The target is a VOC family protein.

Target sequence: MTIDWQKSGTHIGIAVHSIHNAKNFYMKKLGLTWIKEEVVLNQGVKIAFLKAGPIVIELIEPLRKDHTVSKFLHTNGEGIHHLALGVSNLKETMNNLVREGVSFVSNQVDVGADQAQIAFITPRQSHGVLLELCQKPSLEE

Starting minibinder sequence: NVPLEGLSPKEKREELEVRRLNAEAAAATAGIDDEHEAYDVAFEIIDRHGPSDKVGQGFLNEFRRYLDERRDEREAAEEAAQ

Predicted structure:
């Protein structure tokens, strides 16, 4: 019954038109730590990882037309796309939440940045916020 | 590029496939300055060849670096010409 929430995988996703153009504000003006960039095949996006103390920010630039982030930008403009909450076991957490009446956008686990396993809860249940559950790969010795 | 030394036969085949996809993408985008148009070409190449997720992801990792370097060189040249 108790979900093992993790700092790893927890982040705020911000939809932007161009990560390159946004870097000046976040890195130079705010002084946030740039960690890396990644193109994520399955999501059709480029993601920049930034760190503001304990908070991870992902800047998300859509690269494919007709994907969810591209549609978000067209409808809403730039802004917060989702809040991600880290979990230690995504499939188990999904099963427990489904039993509690939580609806997911898809019953299938997907792949996000850092090869994380991800799933989205429908925003109807979360007050209009798109919630992502994110399980980062375990580090092996 | 990932060095081939120390890779298994399967890993070598995968890396060579990544290199072939990148060569095709570099050729097809040589005259394209717009980053989104260049990525449209890259995703079209993925759709056409149907690589494994691992190879497709590896291709995109290298292609992103290629486009970033190309853009940075162009911007540096423009700044020097001012």
């Amino acid at each position: 019954m108790t979900i093992d929430w993790q700092k790893s995988g927890t982040h705020i996703g911000i939809a932007v038109h161009s990560i390159h153009n946004a870097k000046n504000f976040y890195m130079k003006k705010l002084g946030l730590t740039w960690i890396k960039e990644e193109v994520v095949l399955n999501q059709g996006v480029k993601i920049a990882f930034l760190k503001a103390g304990p908070i991870v920010i992902e800047l998300i630039e859509p690269l494919r037309k007709d994907h969810t982030v591209s549609k978000f930008l067209h409808t809403n403009g730039e802004g917060i796309h989702h809040l991600a909450l880290g979990v230690s076991n995504l499939k188990e957490t999904m099963n427990n939440l489904v039993r509690e009446g939580v609806s997911f956008v898809s019953n299938q686990v997907d792949v996000g940045a850092d090869q994380a396993q991800i799933a989205f809860i429908t925003p109807r249940q979360s007050h209009g916020v798109l919630l992502e559950l994110c399980q980062k790969p375990s580090l092996e010795e | 590029n990932v060095p081939l030394e120390g890779l298994s036969p399967k890993e070598k085949r995968e890396e060579l496939e990544v290199r072939r996809l990148n060569a095709e993408a570099a050729a097809a985008t040589a005259g394209i300055d717009d980053e989104h148009e260049a990525y449209d070409v890259a995703f079209e190449i993925i759709d056409r060849h149907g690589p494994s997720d691992k190879v497709g992801q590896g291709f995109l990792n290298e292609f992103r670096r290629y486009l970033d370097e190309r853009r940075d060189e162009r911007e540096a040249a423009e700044e020097a010409a001012q």

All structures and binding effects described here are predicted by computation rather than measured in a laboratory.

## Variant 1: p.Arg64Met

Binder Arg64, in helix 3, rests against target Glu37, Val39 and Lys46. What happens with methionine here?

Prediction: The substitution is neutral, and the starting design is kept. Met64 retains those contacts and adds target Glu38, suggesting that a long, flexible chain matters more than charge. Elsewhere, binder Phe43 and Asn61 gain contacts, while binder Glu35 loses its salt bridge.

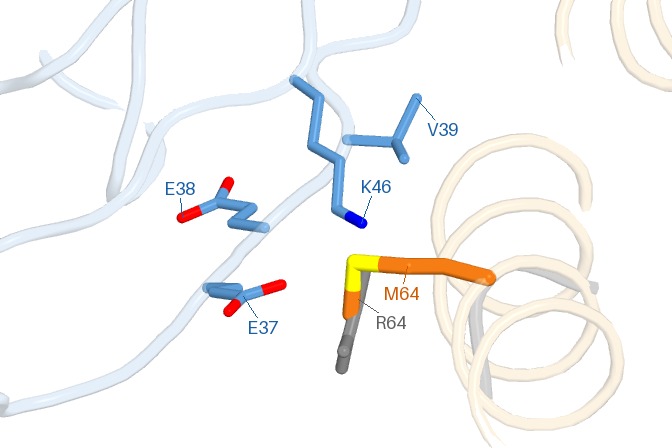
Binder p.Arg64Met, with the old side chain in gray, the new one in orange, and target Glu37, Glu38, Val39 and Lys46 in blue. Only one of the repeated predictions is pictured each time, with dashes for its possible hydrogen bonds; the text follows the consensus of the predictions, so the two can differ.

## Variant 2: p.Tyr39Met

In helix 2, binder Tyr39 lies against target Val39 and Leu63. How does methionine compare?

Prediction: The calculation strongly disfavors it and finds no reliable binding arrangement. These hydrophobic target residues may need the flat surface of a ring.

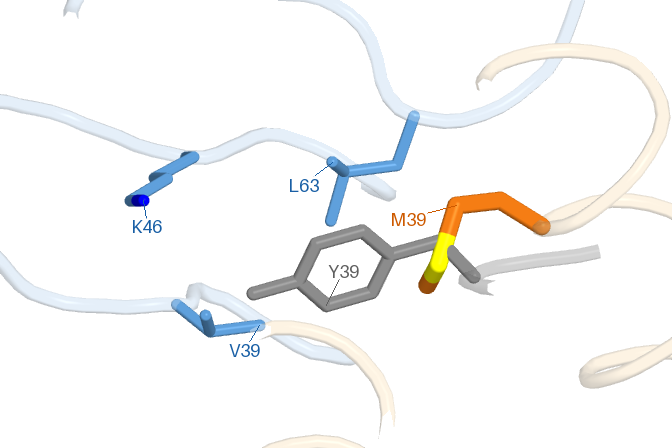
Binder p.Tyr39Met with target Val39, Lys46 and Leu63.

## Variant 3: p.Arg64Gln

What if glutamine replaces binder Arg64 against target Glu37, Val39 and Lys46?

Prediction: This is expected to be deleterious. Gln64 touches target Val39 and hydrogen-bonds to its backbone, but gives up Glu37 and Lys46. A polar amide probably covers this strand surface less well than arginine or methionine.

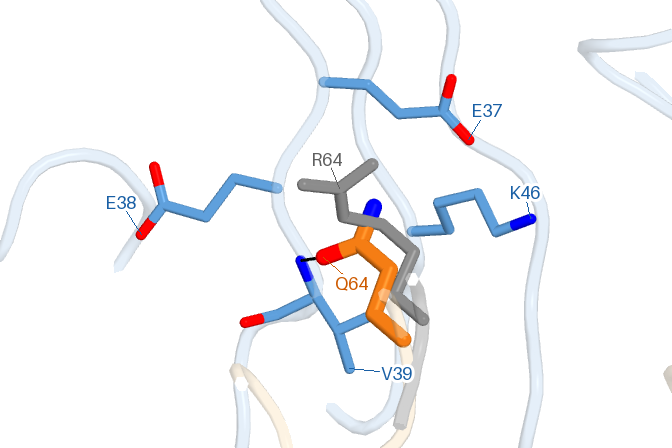
Binder p.Arg64Gln with target Glu37, Glu38, Val39 and Lys46.

## Variant 4: p.Asn61Met

Binder Asn61, in helix 3, only grazes target Val39. What does methionine do here?

Prediction: It is predicted to be highly damaging, leaving the binder's placement uncertain. The slight original contact does not explain this, though room for a longer chain may be lacking.

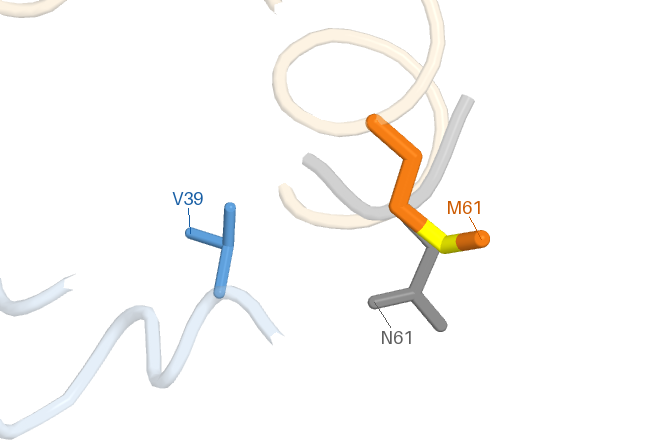
Binder p.Asn61Met with target Val39.

## Variant 5: p.Phe43Gln

Binder Phe43, in helix 2, sits against target Leu63 and Arg64. How does glutamine fare?

Prediction: Glutamine is strongly disfavored, and no dependable complex emerges. It likely cannot replace the ring's nonpolar packing against this target loop.

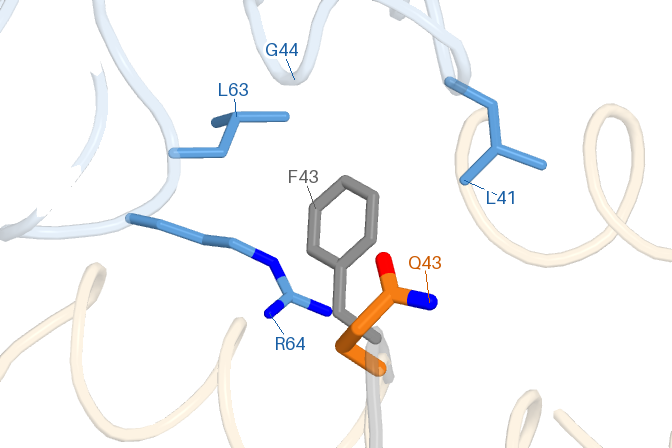
Binder p.Phe43Gln with target Leu41, Gly44, Leu63 and Arg64.

## Variant 6: p.Asp68Asn

Binder Asp68, in helix 3, lies near target Glu37, which is also negative. What follows from a change to asparagine?

Prediction: The substitution is predicted to be beneficial and is carried forward. Asn68 hydrogen-bonds to target Glu37, probably trading repulsion for attraction with little change in shape. Binder Phe43 also gains contact with target Gly44, while binder Asn61 meets target Glu38 and hydrogen-bonds to the Val39 backbone.

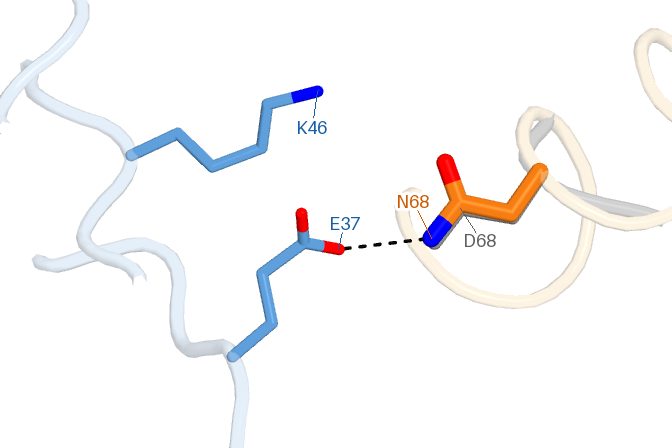
Binder p.Asp68Asn with target Glu37 and Lys46.

## Variant 7: p.Glu35Asp

Binder Glu35, in helix 2, forms a salt bridge with target Lys46 and lies near the like-charged target Glu61. What is the effect of aspartate?

Prediction: Relative to the best design so far, it is strongly disfavored. Asp35 hardly reaches target Lys46, and binder Phe43 and Asn61 lose some packing. The charge is unchanged, so the shorter reach is the likely cause.

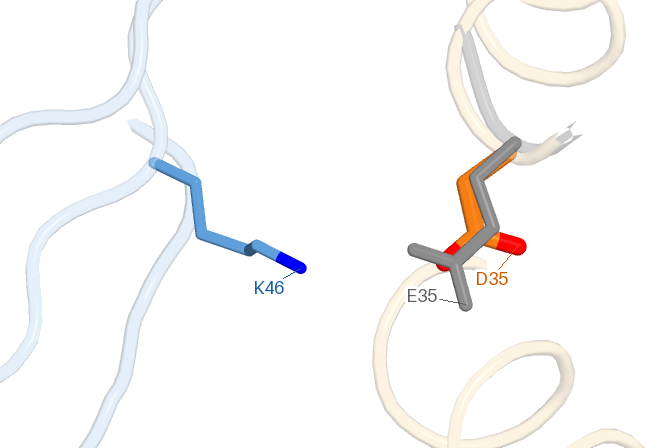
Binder p.Glu35Asp with target Lys46.

## Variant 8: p.Asp53Thr

Binder Asp53, in helix 3, brushes target Leu41 and Asn42. What happens with threonine?

Prediction: The computed effect is highly deleterious. Thr53 makes no consistent target contact, and binder Glu75 stops packing against target His20. These small changes do not readily explain the cost, though branched threonine may suit the helix poorly.

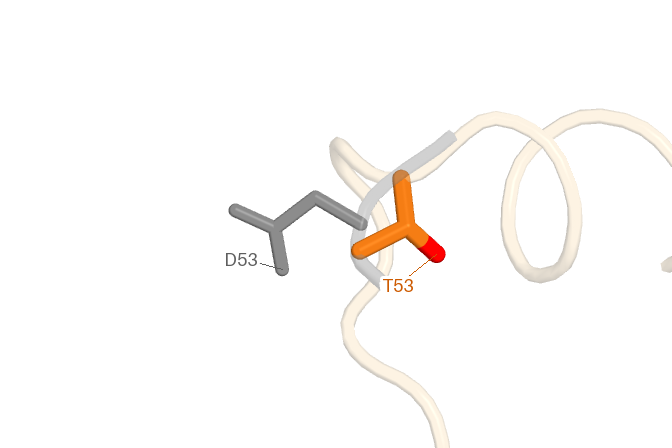
Binder p.Asp53Thr, with the earlier binder superimposed on the variant's pose and no target residue near enough to show.

## Variant 9: p.Asp47Asn

Binder Asp47, in helix 2, makes a salt bridge with target Arg64. How does asparagine compare?

Prediction: It is predicted to be severely damaging, with no well-defined complex. Unlike binder Asp68, this aspartate faces a positive partner, so neutralizing it probably removes an important attraction.

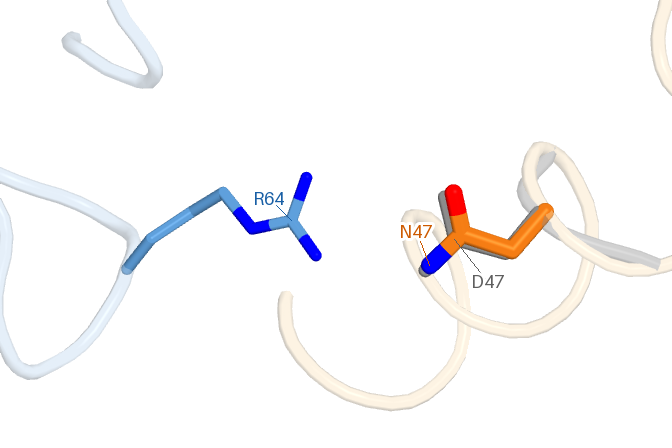
Binder p.Asp47Asn, overlaid on the earlier pose, with target Arg64.

## Variant 10: p.Arg71Tyr

Binder Arg71, in helix 3, leans on and hydrogen-bonds to target His20, near the like-charged target Lys46. What does tyrosine do here?

Prediction: The calculation disfavors it. Tyr71 finds no lasting partner, and binder Asn61 loses its contacts with target Glu38 and Val39. A rigid ring seems unable to engage target His20 as flexible arginine does.

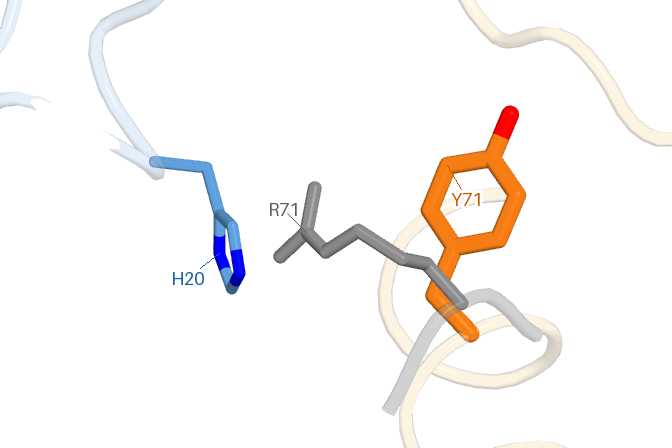
Binder p.Arg71Tyr with target His20.

## Variant 11: p.Gln57Trp

Binder Gln57, in helix 3, hydrogen-bonds to the backbone of target Val39 and Leu41. What if it becomes tryptophan?

Prediction: This is expected to be highly damaging. The binder shifts on the target, and Trp57 holds no stable contact. The bulky ring probably cannot fit where the amide meets the backbone.

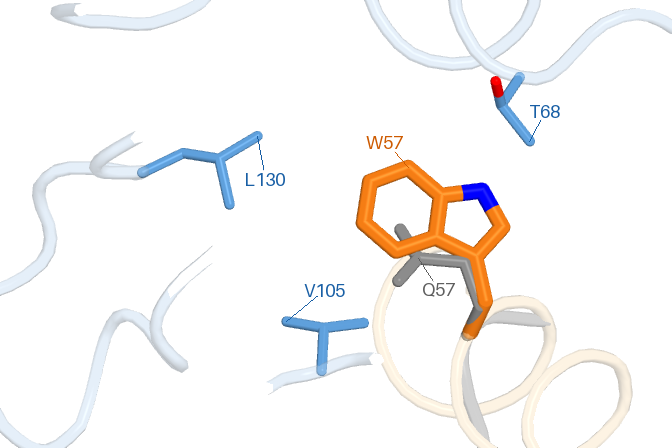
Binder p.Gln57Trp with target Thr68, Val105 and Leu130, the earlier binder superimposed on the variant's pose.

## Variant 12: p.Tyr39Trp

How does tryptophan fare in place of binder Tyr39, against target Val39 and Leu63?

Prediction: It is strongly disfavored. Trp39 keeps both contacts, but binder Glu35 loses its salt bridge, and binder Ile46 and Asn61 part from target Leu41 and Glu38, respectively. The larger ring may keep neighboring residues from seating.

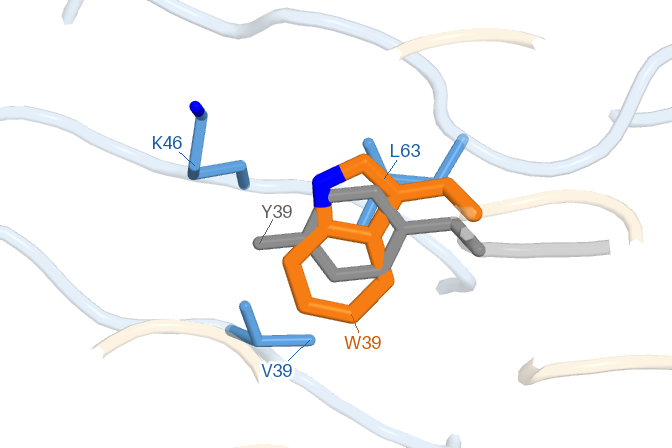
Binder p.Tyr39Trp with target Val39, Lys46 and Leu63.

## Variant 13: p.Gln57Asn

What if asparagine replaces binder Gln57, which hydrogen-bonds to the target backbone at Val39 and Leu41?

Prediction: The change is predicted to be advantageous and joins p.Asp68Asn in the best design so far. Asn57 keeps only the backbone bond to target Leu41, but now also nestles against that residue. The shorter amide may fit more snugly, although binder Phe43 and Asn61 lose touch with target Gly44 and Glu38, respectively.

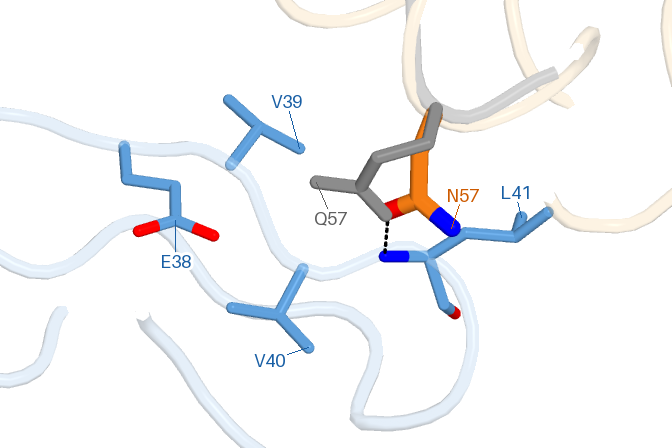
Binder p.Gln57Asn with target Glu38, Val39, Val40 and Leu41.

## Variant 14: p.Leu60Lys

Binder Leu60, in helix 3, presses against target Val39 and Leu41. What is the effect of lysine?

Prediction: Lysine is predicted to be highly deleterious, and the binder cannot be placed reliably. Burying a charge against this hydrophobic patch is probably costly.

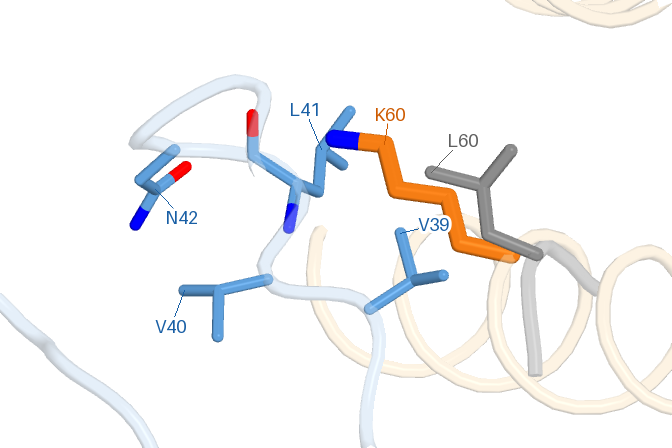
Binder p.Leu60Lys, overlaid on the earlier pose, with target Val39, Val40, Leu41 and Asn42.

## Variant 15: p.Asn68Lys

Binder Asn68 hydrogen-bonds to target Glu37. What happens with lysine here?

Prediction: The calculation strongly disfavors it and yields no convincing complex. Although lysine could pair with target Glu37, it may be too long or be repelled by target Lys23 and Lys46. A neutral amide seems to suit these mixed charges.

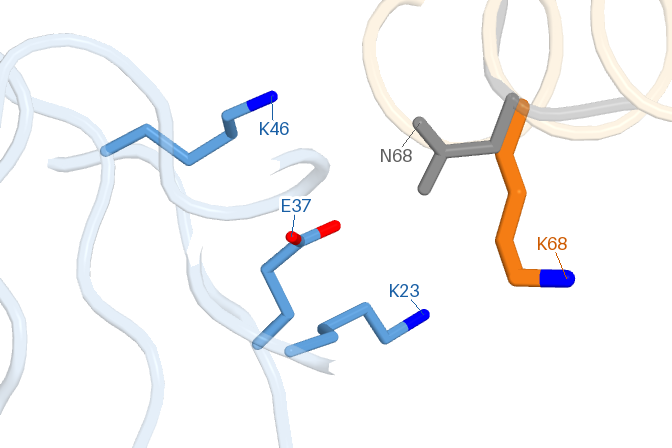
Binder p.Asn68Lys, overlaid on the earlier pose, with target Lys23, Glu37 and Lys46.

## Variant 16: p.Asp53Glu

Binder Asp53 makes only glancing contact with target Leu41 and Asn42. How does glutamate compare?

Prediction: It is predicted to be tolerated, with no clear gain, and is not carried forward. Glu53 reaches target Asn42 and hydrogen-bonds to it. Set beside threonine, this suggests that negative charge or helix compatibility matters more than the added contact.

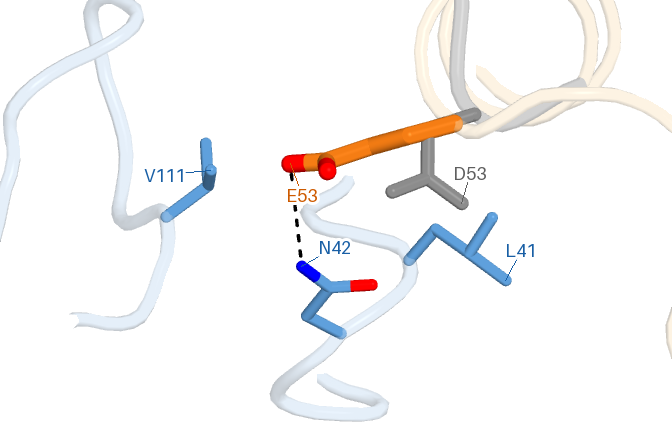
Binder p.Asp53Glu with target Leu41, Asn42 and Val111.

## Variant 17: p.Glu35Phe

Binder Glu35 pairs with target Lys46, near target Glu61. What if it becomes phenylalanine?

Prediction: The expected effect is severely damaging, with no trustworthy binding arrangement. As with aspartate, loss of the salt bridge is a likely reason, here perhaps compounded by bulk.

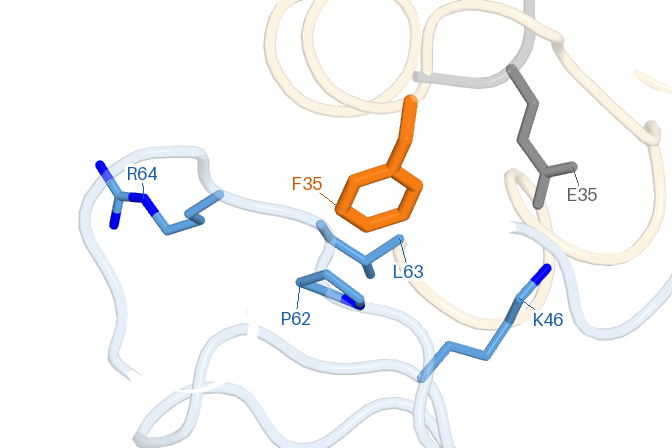
Binder p.Glu35Phe, overlaid on the earlier pose, with target Lys46, Pro62, Leu63 and Arg64.

## Variant 18: p.Arg64His

In the best design so far, binder Arg64 spans target Glu37, Glu38, Val39 and Lys46, forming a salt bridge with Glu37 and a hydrogen bond to its backbone. How does histidine fare?

Prediction: Histidine is strongly disfavored. His64 hydrogen-bonds to target Glu37 and still touches it, Val39 and Lys46, but loses the salt bridge, the backbone bond and the Glu38 contact. Since uncharged methionine is tolerated in the starting design, reduced reach and flexibility may matter more than charge.

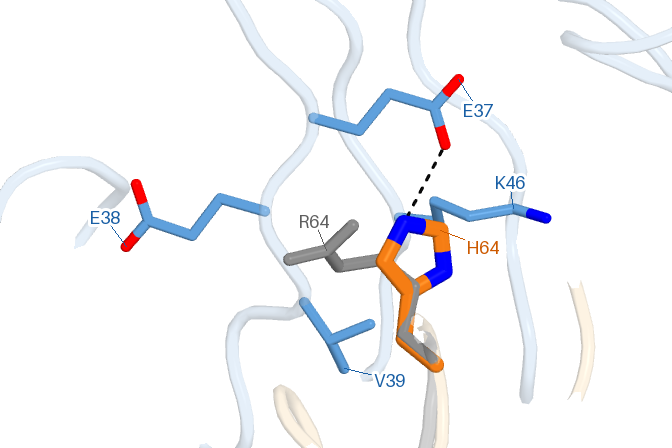
Binder p.Arg64His with target Glu37, Glu38, Val39 and Lys46.

## What the target wants from a binder

The best design overall carries p.Gln57Asn and p.Asp68Asn. The calculation strongly favors it over the starting design and models its interface with confidence.

Final sequence: NVPLEGLSPKEKREELEVRRLNAEAAAATAGIDDEHEAYDVAFEIIDRHGPSDKVGNGFLNEFRRYLNERRDEREAAEEAAQ

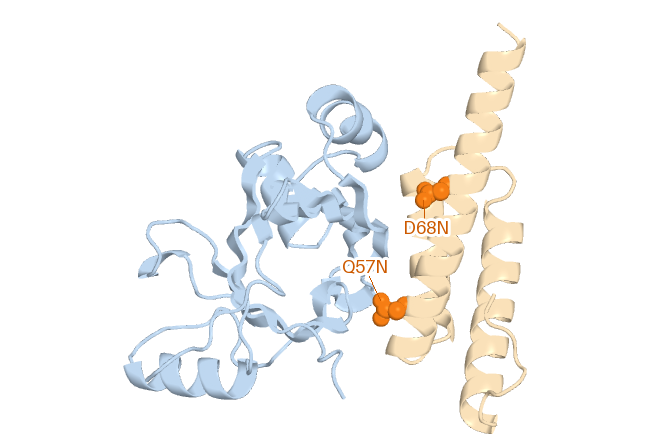
The whole final complex, with the target in pale blue, the binder in pale orange, and the side chains from p.Gln57Asn and p.Asp68Asn as orange spheres.

The predictions favor a hydrophobic center on helices 2 and 3, where binder Tyr39, Phe43, Ile46 and Leu60 cover target Val39, Leu41 and Leu63. Beside it, they favor binder Glu35 and Asp47, acids that reach target Lys46 and Arg64, respectively. Binder His36 and Glu75 hydrogen-bond to target Glu61 and His20, but like Ile46 they are untested.

Along helix 3, small neutral amides are preferred at binder positions 57 and 61, which bond to the target backbone, and at 68, which faces target Glu37. Binder position 64 does best with a long, flexible chain, 71 with arginine reaching target His20, and 53 with either acid.

The predictions argue against polar or charged replacements in the hydrophobic center, against removing or enlarging the ring of binder Tyr39, and against shortening binder Glu35 or neutralizing either salt-bridging acid. They also disfavor bulky side chains at binder positions 57 and 61, and a charge of either sign at 68.